# Mutations in a minibinder against an ABM domain-containing protein

The starting design is an 88-residue minibinder that rests its fourth helix across helical and strand surfaces of its target, an ABM domain-containing protein. All structures and effects on binding described here are computed, not measured.

Target sequence: MISFTVRMRFATEDRAEIRSILQNLGAASRQEPGCGNYVAHTVESDPDTVVIYEQYRDAEALEAHRSSPHFEQWATNGLYRKMRERSLETLQEIV

Starting design: GRRYLEILRNSSDPRLRAIARRIERLARQPAPTREEIEGVIRALREVLAEGGITARERNAVENVLELMSIIRHYPGRYRELIRLYLFR

Here is the predicted structure of the unmutated complex.
């Protein structure tokens, strides 16, 4: 299992568009055979920030996600064109 | 990612500075090659495997590696995406 979070910040005026993008990206990503979890959140104390928790079975599953048509459509051509900040934290499972 | 590239560029570790300079050169090339992208990815992975860097540096390497791992799937867009993801 490969687990990580991605935190991104966006302009306030983009909130509705980012929500829509993440709804589409999340729905498609959860259909991937190798995706264990994909859950996107807003941060209550900073609504312009999203945190996405992601899990993939292995490195091949993660590569399939990154090369997918839905990743290109919603992440590469959507989120990543609009993000102002981005950070990733790799995770080690405790339970 | 501009802050992560800056962490690498300003590191006391010559491996990190070299990687940052390689990425900066790719951002100025009209057509970076797949081999050049893969070479940066391998160098980043090697640093993680060898260690000897701070926690802050490790996080920066992990972030740059993840962004480069996305970029490699888009031949013809390497320069554009490097500039978008790592210089902004």

At one end of the fourth helix, binder N59, E62 and N63 hydrogen-bond to the target strand spanning L88 to T90. In the middle, binder E66 pairs with target R66 and R86, and binder I70 lies against target R66, F71 and Y80. Farther along, binder R72, H73 and Y74 meet the target's helical surface. Each candidate is made from, and compared with, the best design so far, called the template.

## L67A and I70M

Two mutations alter the middle of the fourth helix, where binder L67 rests on target R86 and binder I70 on target R66, F71 and Y80. The candidate ranks about level with the template and is not kept. A67 has no steady contact, and M70 retains only target Y80. The contacts do not explain why the lost packing costs so little.

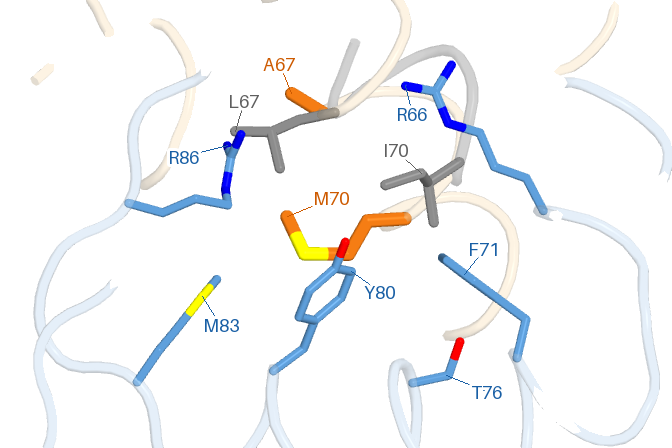
Binder L67A and I70M, with old side chains in gray, new ones in orange, and target residues including R66, F71, Y80 and R86 in blue. The close-ups each come from a single predicted structure, whose polar contacts are dashed; the text follows the consensus of the predictions, so the two can differ.

## H73R

Binder H73, at the end of the fourth helix, hydrogen-bonds to target E63 and touches target S67. With arginine here, the design ranks far worse. It cannot be placed reliably on the target, possibly because the longer, positive side chain fits poorly near target R66.

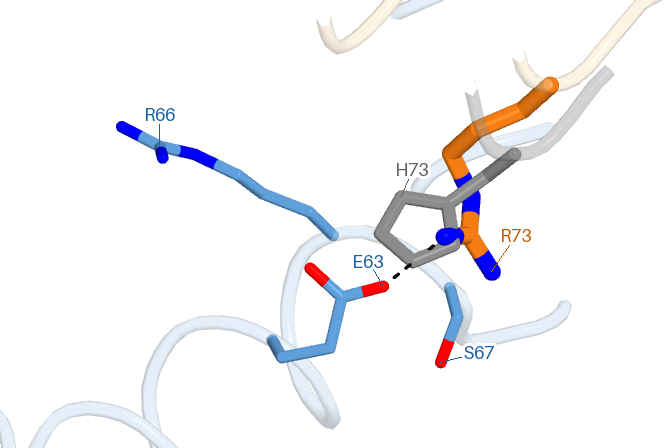
Binder H73R beside target E63, R66 and S67.

## E66K

This mutation reverses the charge of binder E66, which forms salt bridges with target R66 and R86 and lies against target L88. Predicted binding is much weaker, and no dependable binding mode emerges. The likely cause is that lysine replaces attraction to the arginines with repulsion.

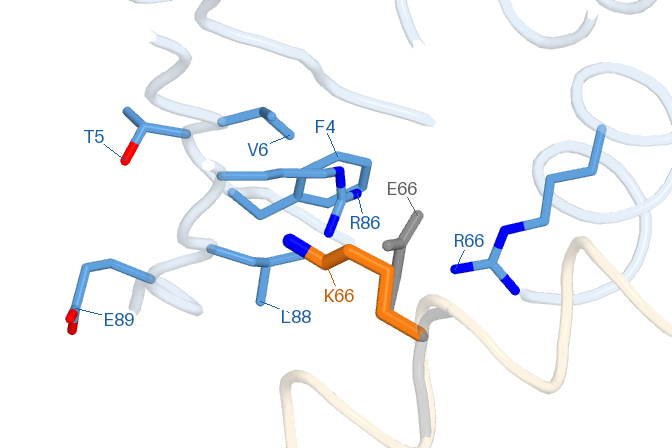
Binder E66K, overlaid on the template's pose, near target R66, R86 and L88.

## N63R and R72M

In the fourth helix, binder N63 touches target L88 and hydrogen-bonds to its backbone, while binder R72 forms a salt bridge with target E63. Changing both gives a far worse ranking and an uncertain pose. Arginine may be too long for the backbone bond, and methionine cannot form a salt bridge, but the effects cannot be separated.

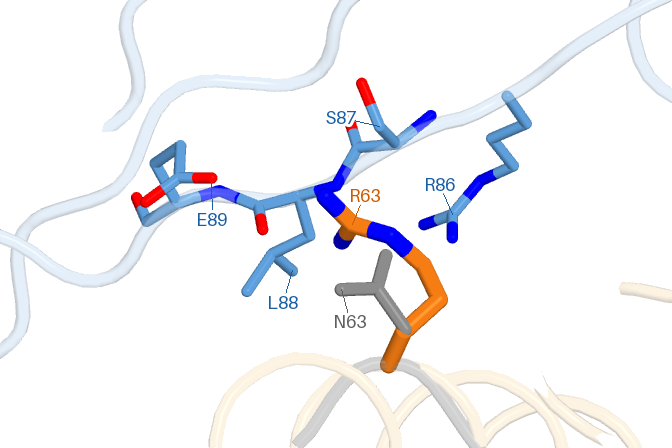
Binder N63R, overlaid on the template's pose, along target R86 to E89.

## Y4H

Binder Y4 reaches from the first helix to target S87. The histidine variant is predicted to bind more tightly and becomes the template. H4 touches the same serine, so the contacts offer no clear explanation, although the smaller ring may fit more easily beside the strand.

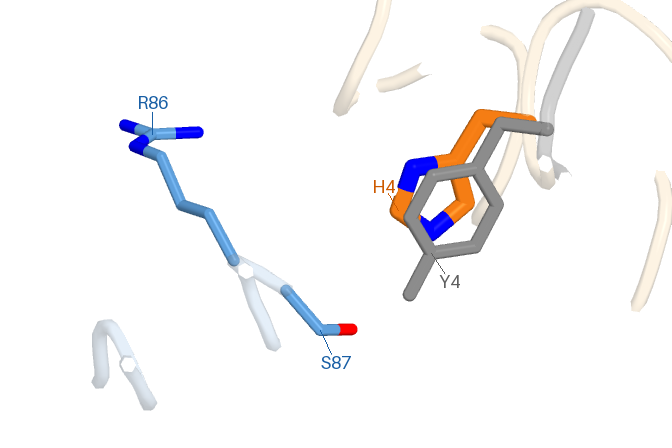
Binder Y4H next to target R86 and S87.

## L67K and R72V

Lysine replaces binder L67, which leans on target R86, and valine replaces binder R72, the partner of target E63. This candidate ranks far below the template. Its position on the target is unresolved; repulsion between K67 and target R86, loss of the salt bridge, or both could be responsible.

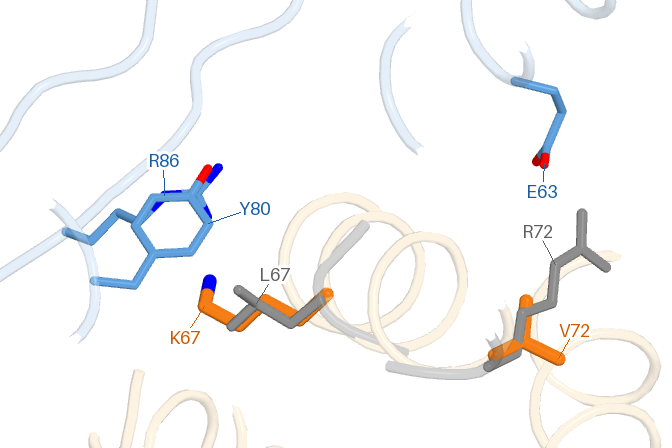
Binder L67K and R72V with target E63, Y80 and R86.

## Y74N

In the loop after the fourth helix, binder Y74 lies against target E72 and T76 and hydrogen-bonds to the latter. Asparagine leaves the ranking essentially unchanged, and the template stands. N74 only grazes those residues, which suggests that the tyrosine's contacts are dispensable in this background.

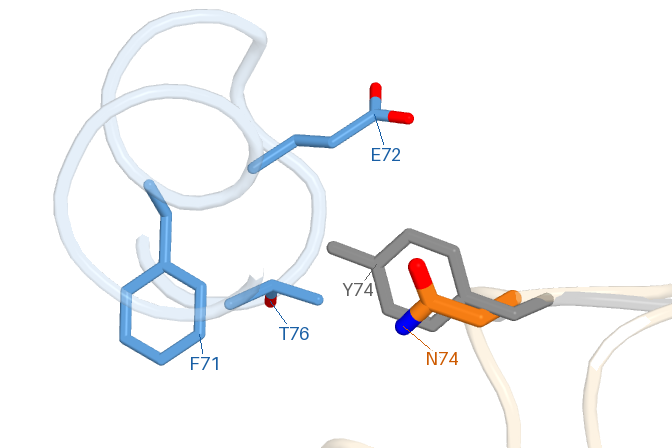
Binder Y74N near target F71, E72 and T76.

## R72K

Binder R72, paired with target E63, changes to lysine. Predicted binding is about the same, so arginine stays. K72 preserves the salt bridge, consistent with positive charge mattering more here than the exact shape of the side chain.

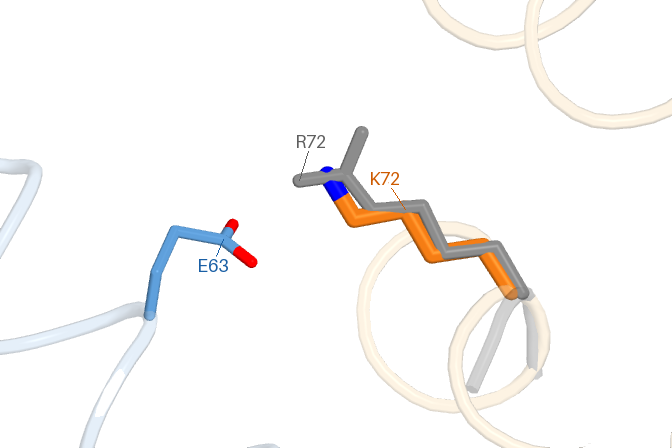
Binder R72K opposite target E63.

## T54S and Y74H

Both mutations fall in loops: binder T54 has no steady target contact, whereas binder Y74 touches target E72 and hydrogen-bonds to target T76. The pair ranks better and is carried forward with Y4H.

S54 stays off the interface, and H74 keeps the tyrosine's packing and hydrogen bond. Elsewhere, binder N63, L67 and L81 gain contacts with target S87, Y80 and T76, respectively. A smaller ring may let the binder settle closer, though neither mutation is tested alone.

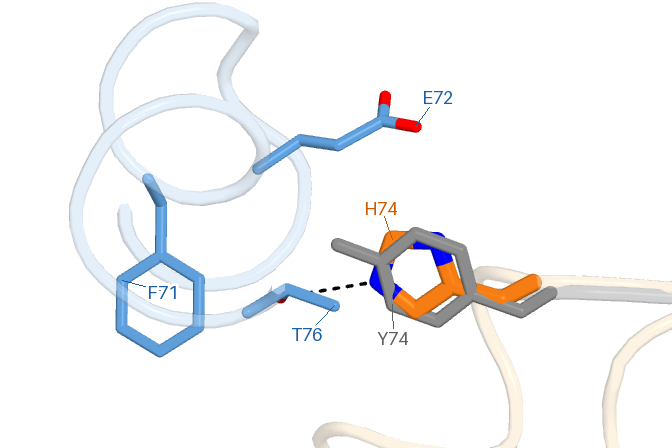
Binder Y74H beside target F71, E72 and T76.

## L67D and H74N

Binder L67 now rests on target Y80 and R86, and binder H74 on target E72 and T76. With aspartate and asparagine in their places, the candidate is predicted to bind far more weakly.

D67 forms a salt bridge with target R86 but leaves target Y80, and N74 merely brushes target E72. Binder N63 and S69 lose their packing against target S87 and R66, and binder Y85 loses a hydrogen bond to the backbone of target T76. Since N74 is tolerated in an earlier template, suspicion falls on D67: partly burying a charge may cost more than its salt bridge returns.

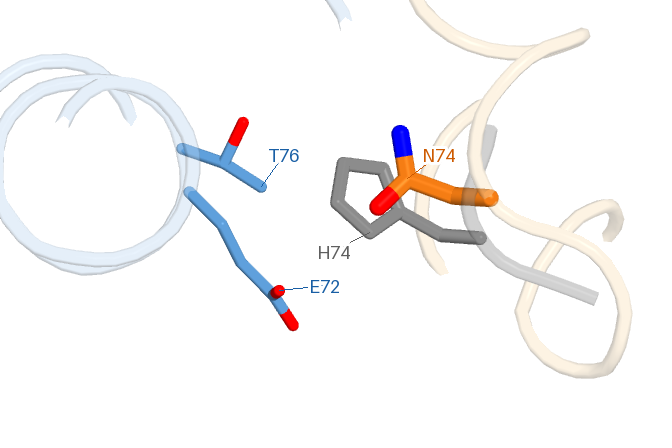
Binder H74N with target E72 and T76.

## E66D

In the current template, binder E66 touches target L88 and forms a salt bridge with target R86 alone. Shortening it to aspartate yields a better-ranked design, which becomes the template. D66 keeps both contacts and also pairs with target R66, as the glutamate does in the starting design. The shorter side chain plausibly holds its charge in a better position between the arginines.

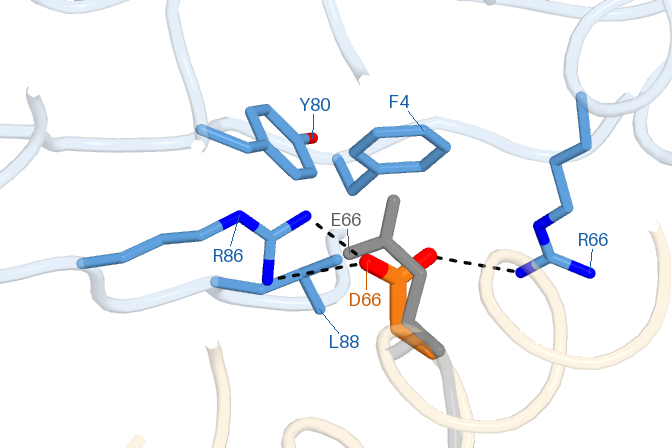
Binder E66D among target R66, Y80, R86 and L88.

## F87L

Binder F87 lies in a loop near the C terminus, without a lasting target contact. The ranking hardly moves with leucine, and the mutation is not retained. L87 of the binder is likewise unengaged, which probably accounts for the result.

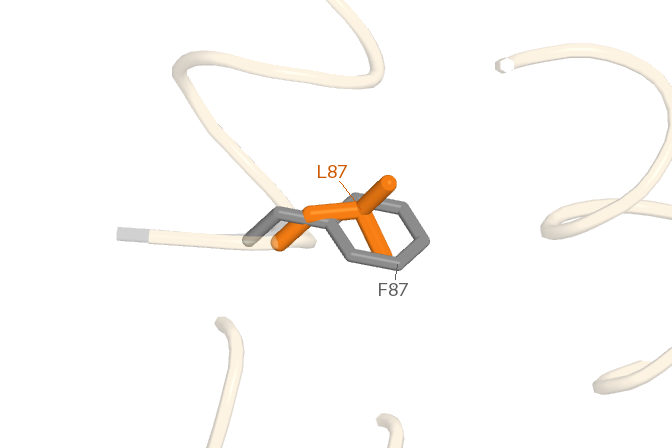
Binder F87L, with no target residue close enough to draw.

## H74Q and L84R

Binder H74 contacts target E72 and T76, while binder L84, in the fifth helix, lies against target R81. The double mutant ranks much worse.

The pose shifts, leaving Q74 in faint contact with target Y80 and R84 without a steady partner. Binder I70 gains target M83 and R86, but binder H4 loses target S87, and binder D66 and S69 lose their salt bridge and packing with target R66. Repulsion between R84 and target R81 may contribute, as may removal of the histidine ring.

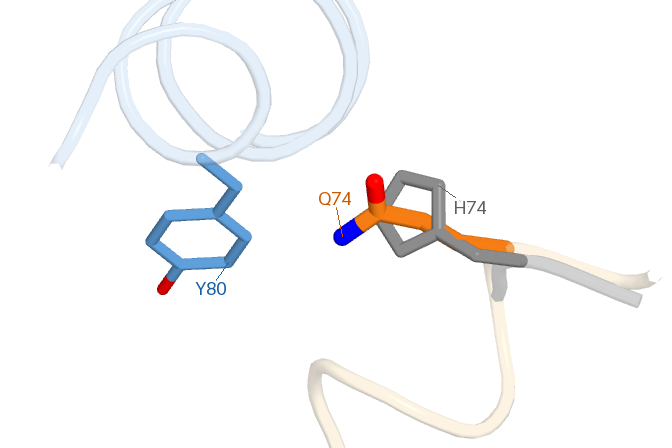
Binder H74Q near target Y80, with the template overlaid on the candidate's pose.

## R72M and R77K

Binder R72 pairs with target E63. Binder R77, in the following loop, hydrogen-bonds to target N77 but sits near the like charge of target R81. Mutating both makes predicted binding far weaker. The binder adopts a different pose, in which neither M72 nor K77 holds a steady contact. Loss of the salt bridge is a plausible cause, shared with the other candidates lacking a charge at binder position 72, but each carries a second mutation.

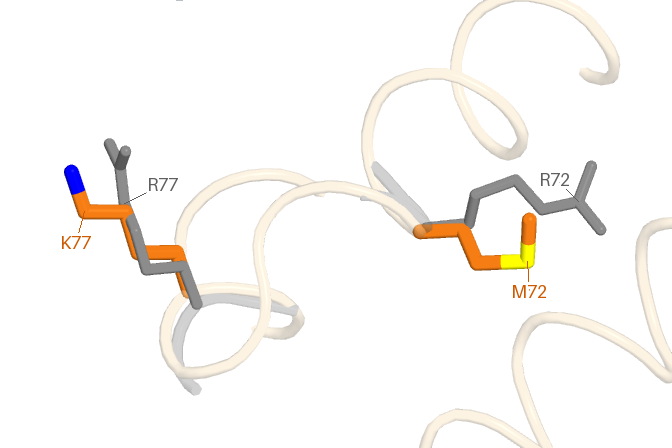
Binder R72M and R77K, with the template overlaid on the candidate's pose and no target residue near enough to draw.

## A31R

Binder A31 is a loop residue with no regular target contact. The arginine variant ranks on a par with the template, which is retained. R31 finds no target partner either, so the added charge probably lies too far away to matter.

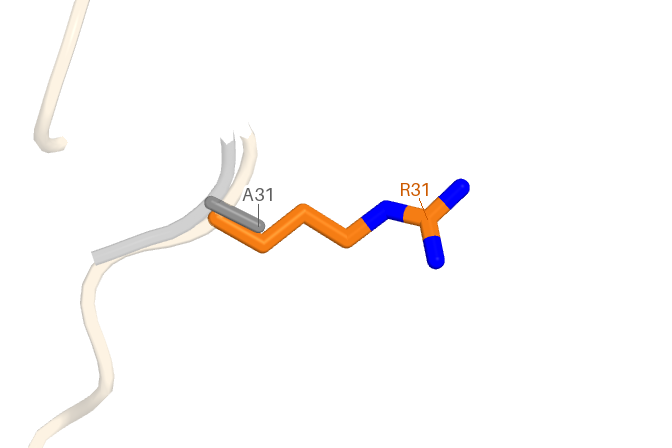
Binder A31R, with no target residue within drawing range.

## R3Y

Binder R3 neighbours H4 in the first helix but does not steadily touch the target. Tyrosine makes no appreciable difference to predicted binding and is not adopted. Y3 also forms no lasting contact, suggesting that this position lies just outside the interface.

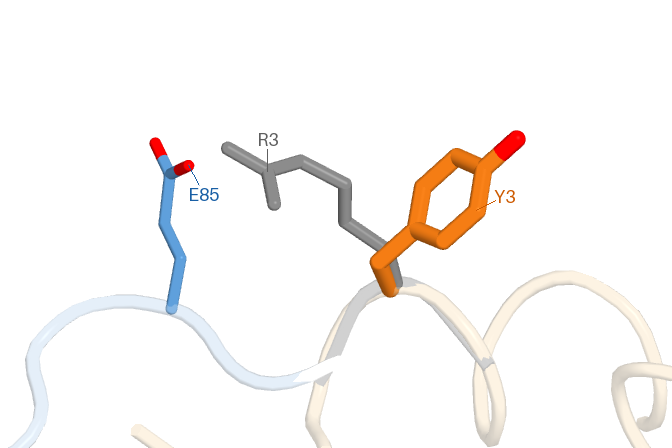
Binder R3Y near target E85.

## The design with Y4H, T54S, E66D and Y74H

The best design overall carries these four mutations. It ranks far better than the starting design, and its interface is predicted with confidence.

Final design: GRRHLEILRNSSDPRLRAIARRIERLARQPAPTREEIEGVIRALREVLAEGGISARERNAVENVLDLMSIIRHHPGRYRELIRLYLFR

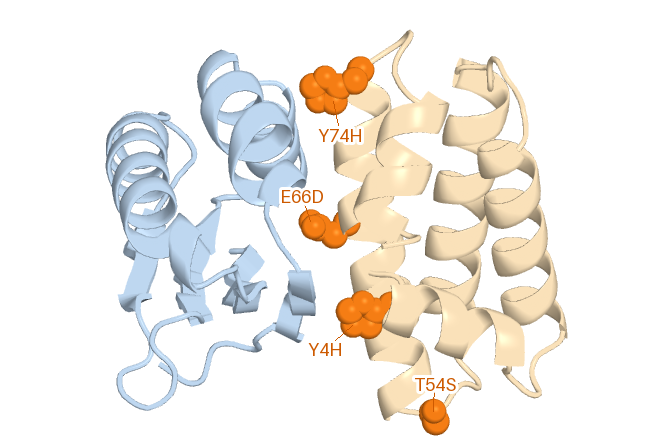
The whole final complex, with the target in pale blue, the binder in pale orange and side chains that differ from the start as orange spheres.

## What the target wants from a binder

The predictions favor a helix that complements the target's charges. Binder position 66 calls for an acid facing target R66 and R86, preferably aspartate. Binder position 72 appears to need arginine or lysine for target E63, which also hydrogen-bonds to binder H73. Histidine is favored over tyrosine at binder position 4 and, at least alongside T54S, at position 74.

In the modelled interface, polar binder residues N59, E62 and N63 hold the target strand, while the larger, hydrophobic L67, I70 and Y85 cover the patch around target F71, Y80, M83 and R86. Binder E80 and L84 meet target R81. Several of these positions are untested, and the packing has some latitude, since L67A with I70M is tolerated.

The predictions argue against lysine at binder position 66 and arginine at 73. Less certainly, because the evidence comes from paired mutations, they disfavor either charge at binder position 67, an uncharged residue at 72, and arginine at 63 or 84. The mutations tried off the interface, at binder positions 3, 31 and 87, bring no predicted gain.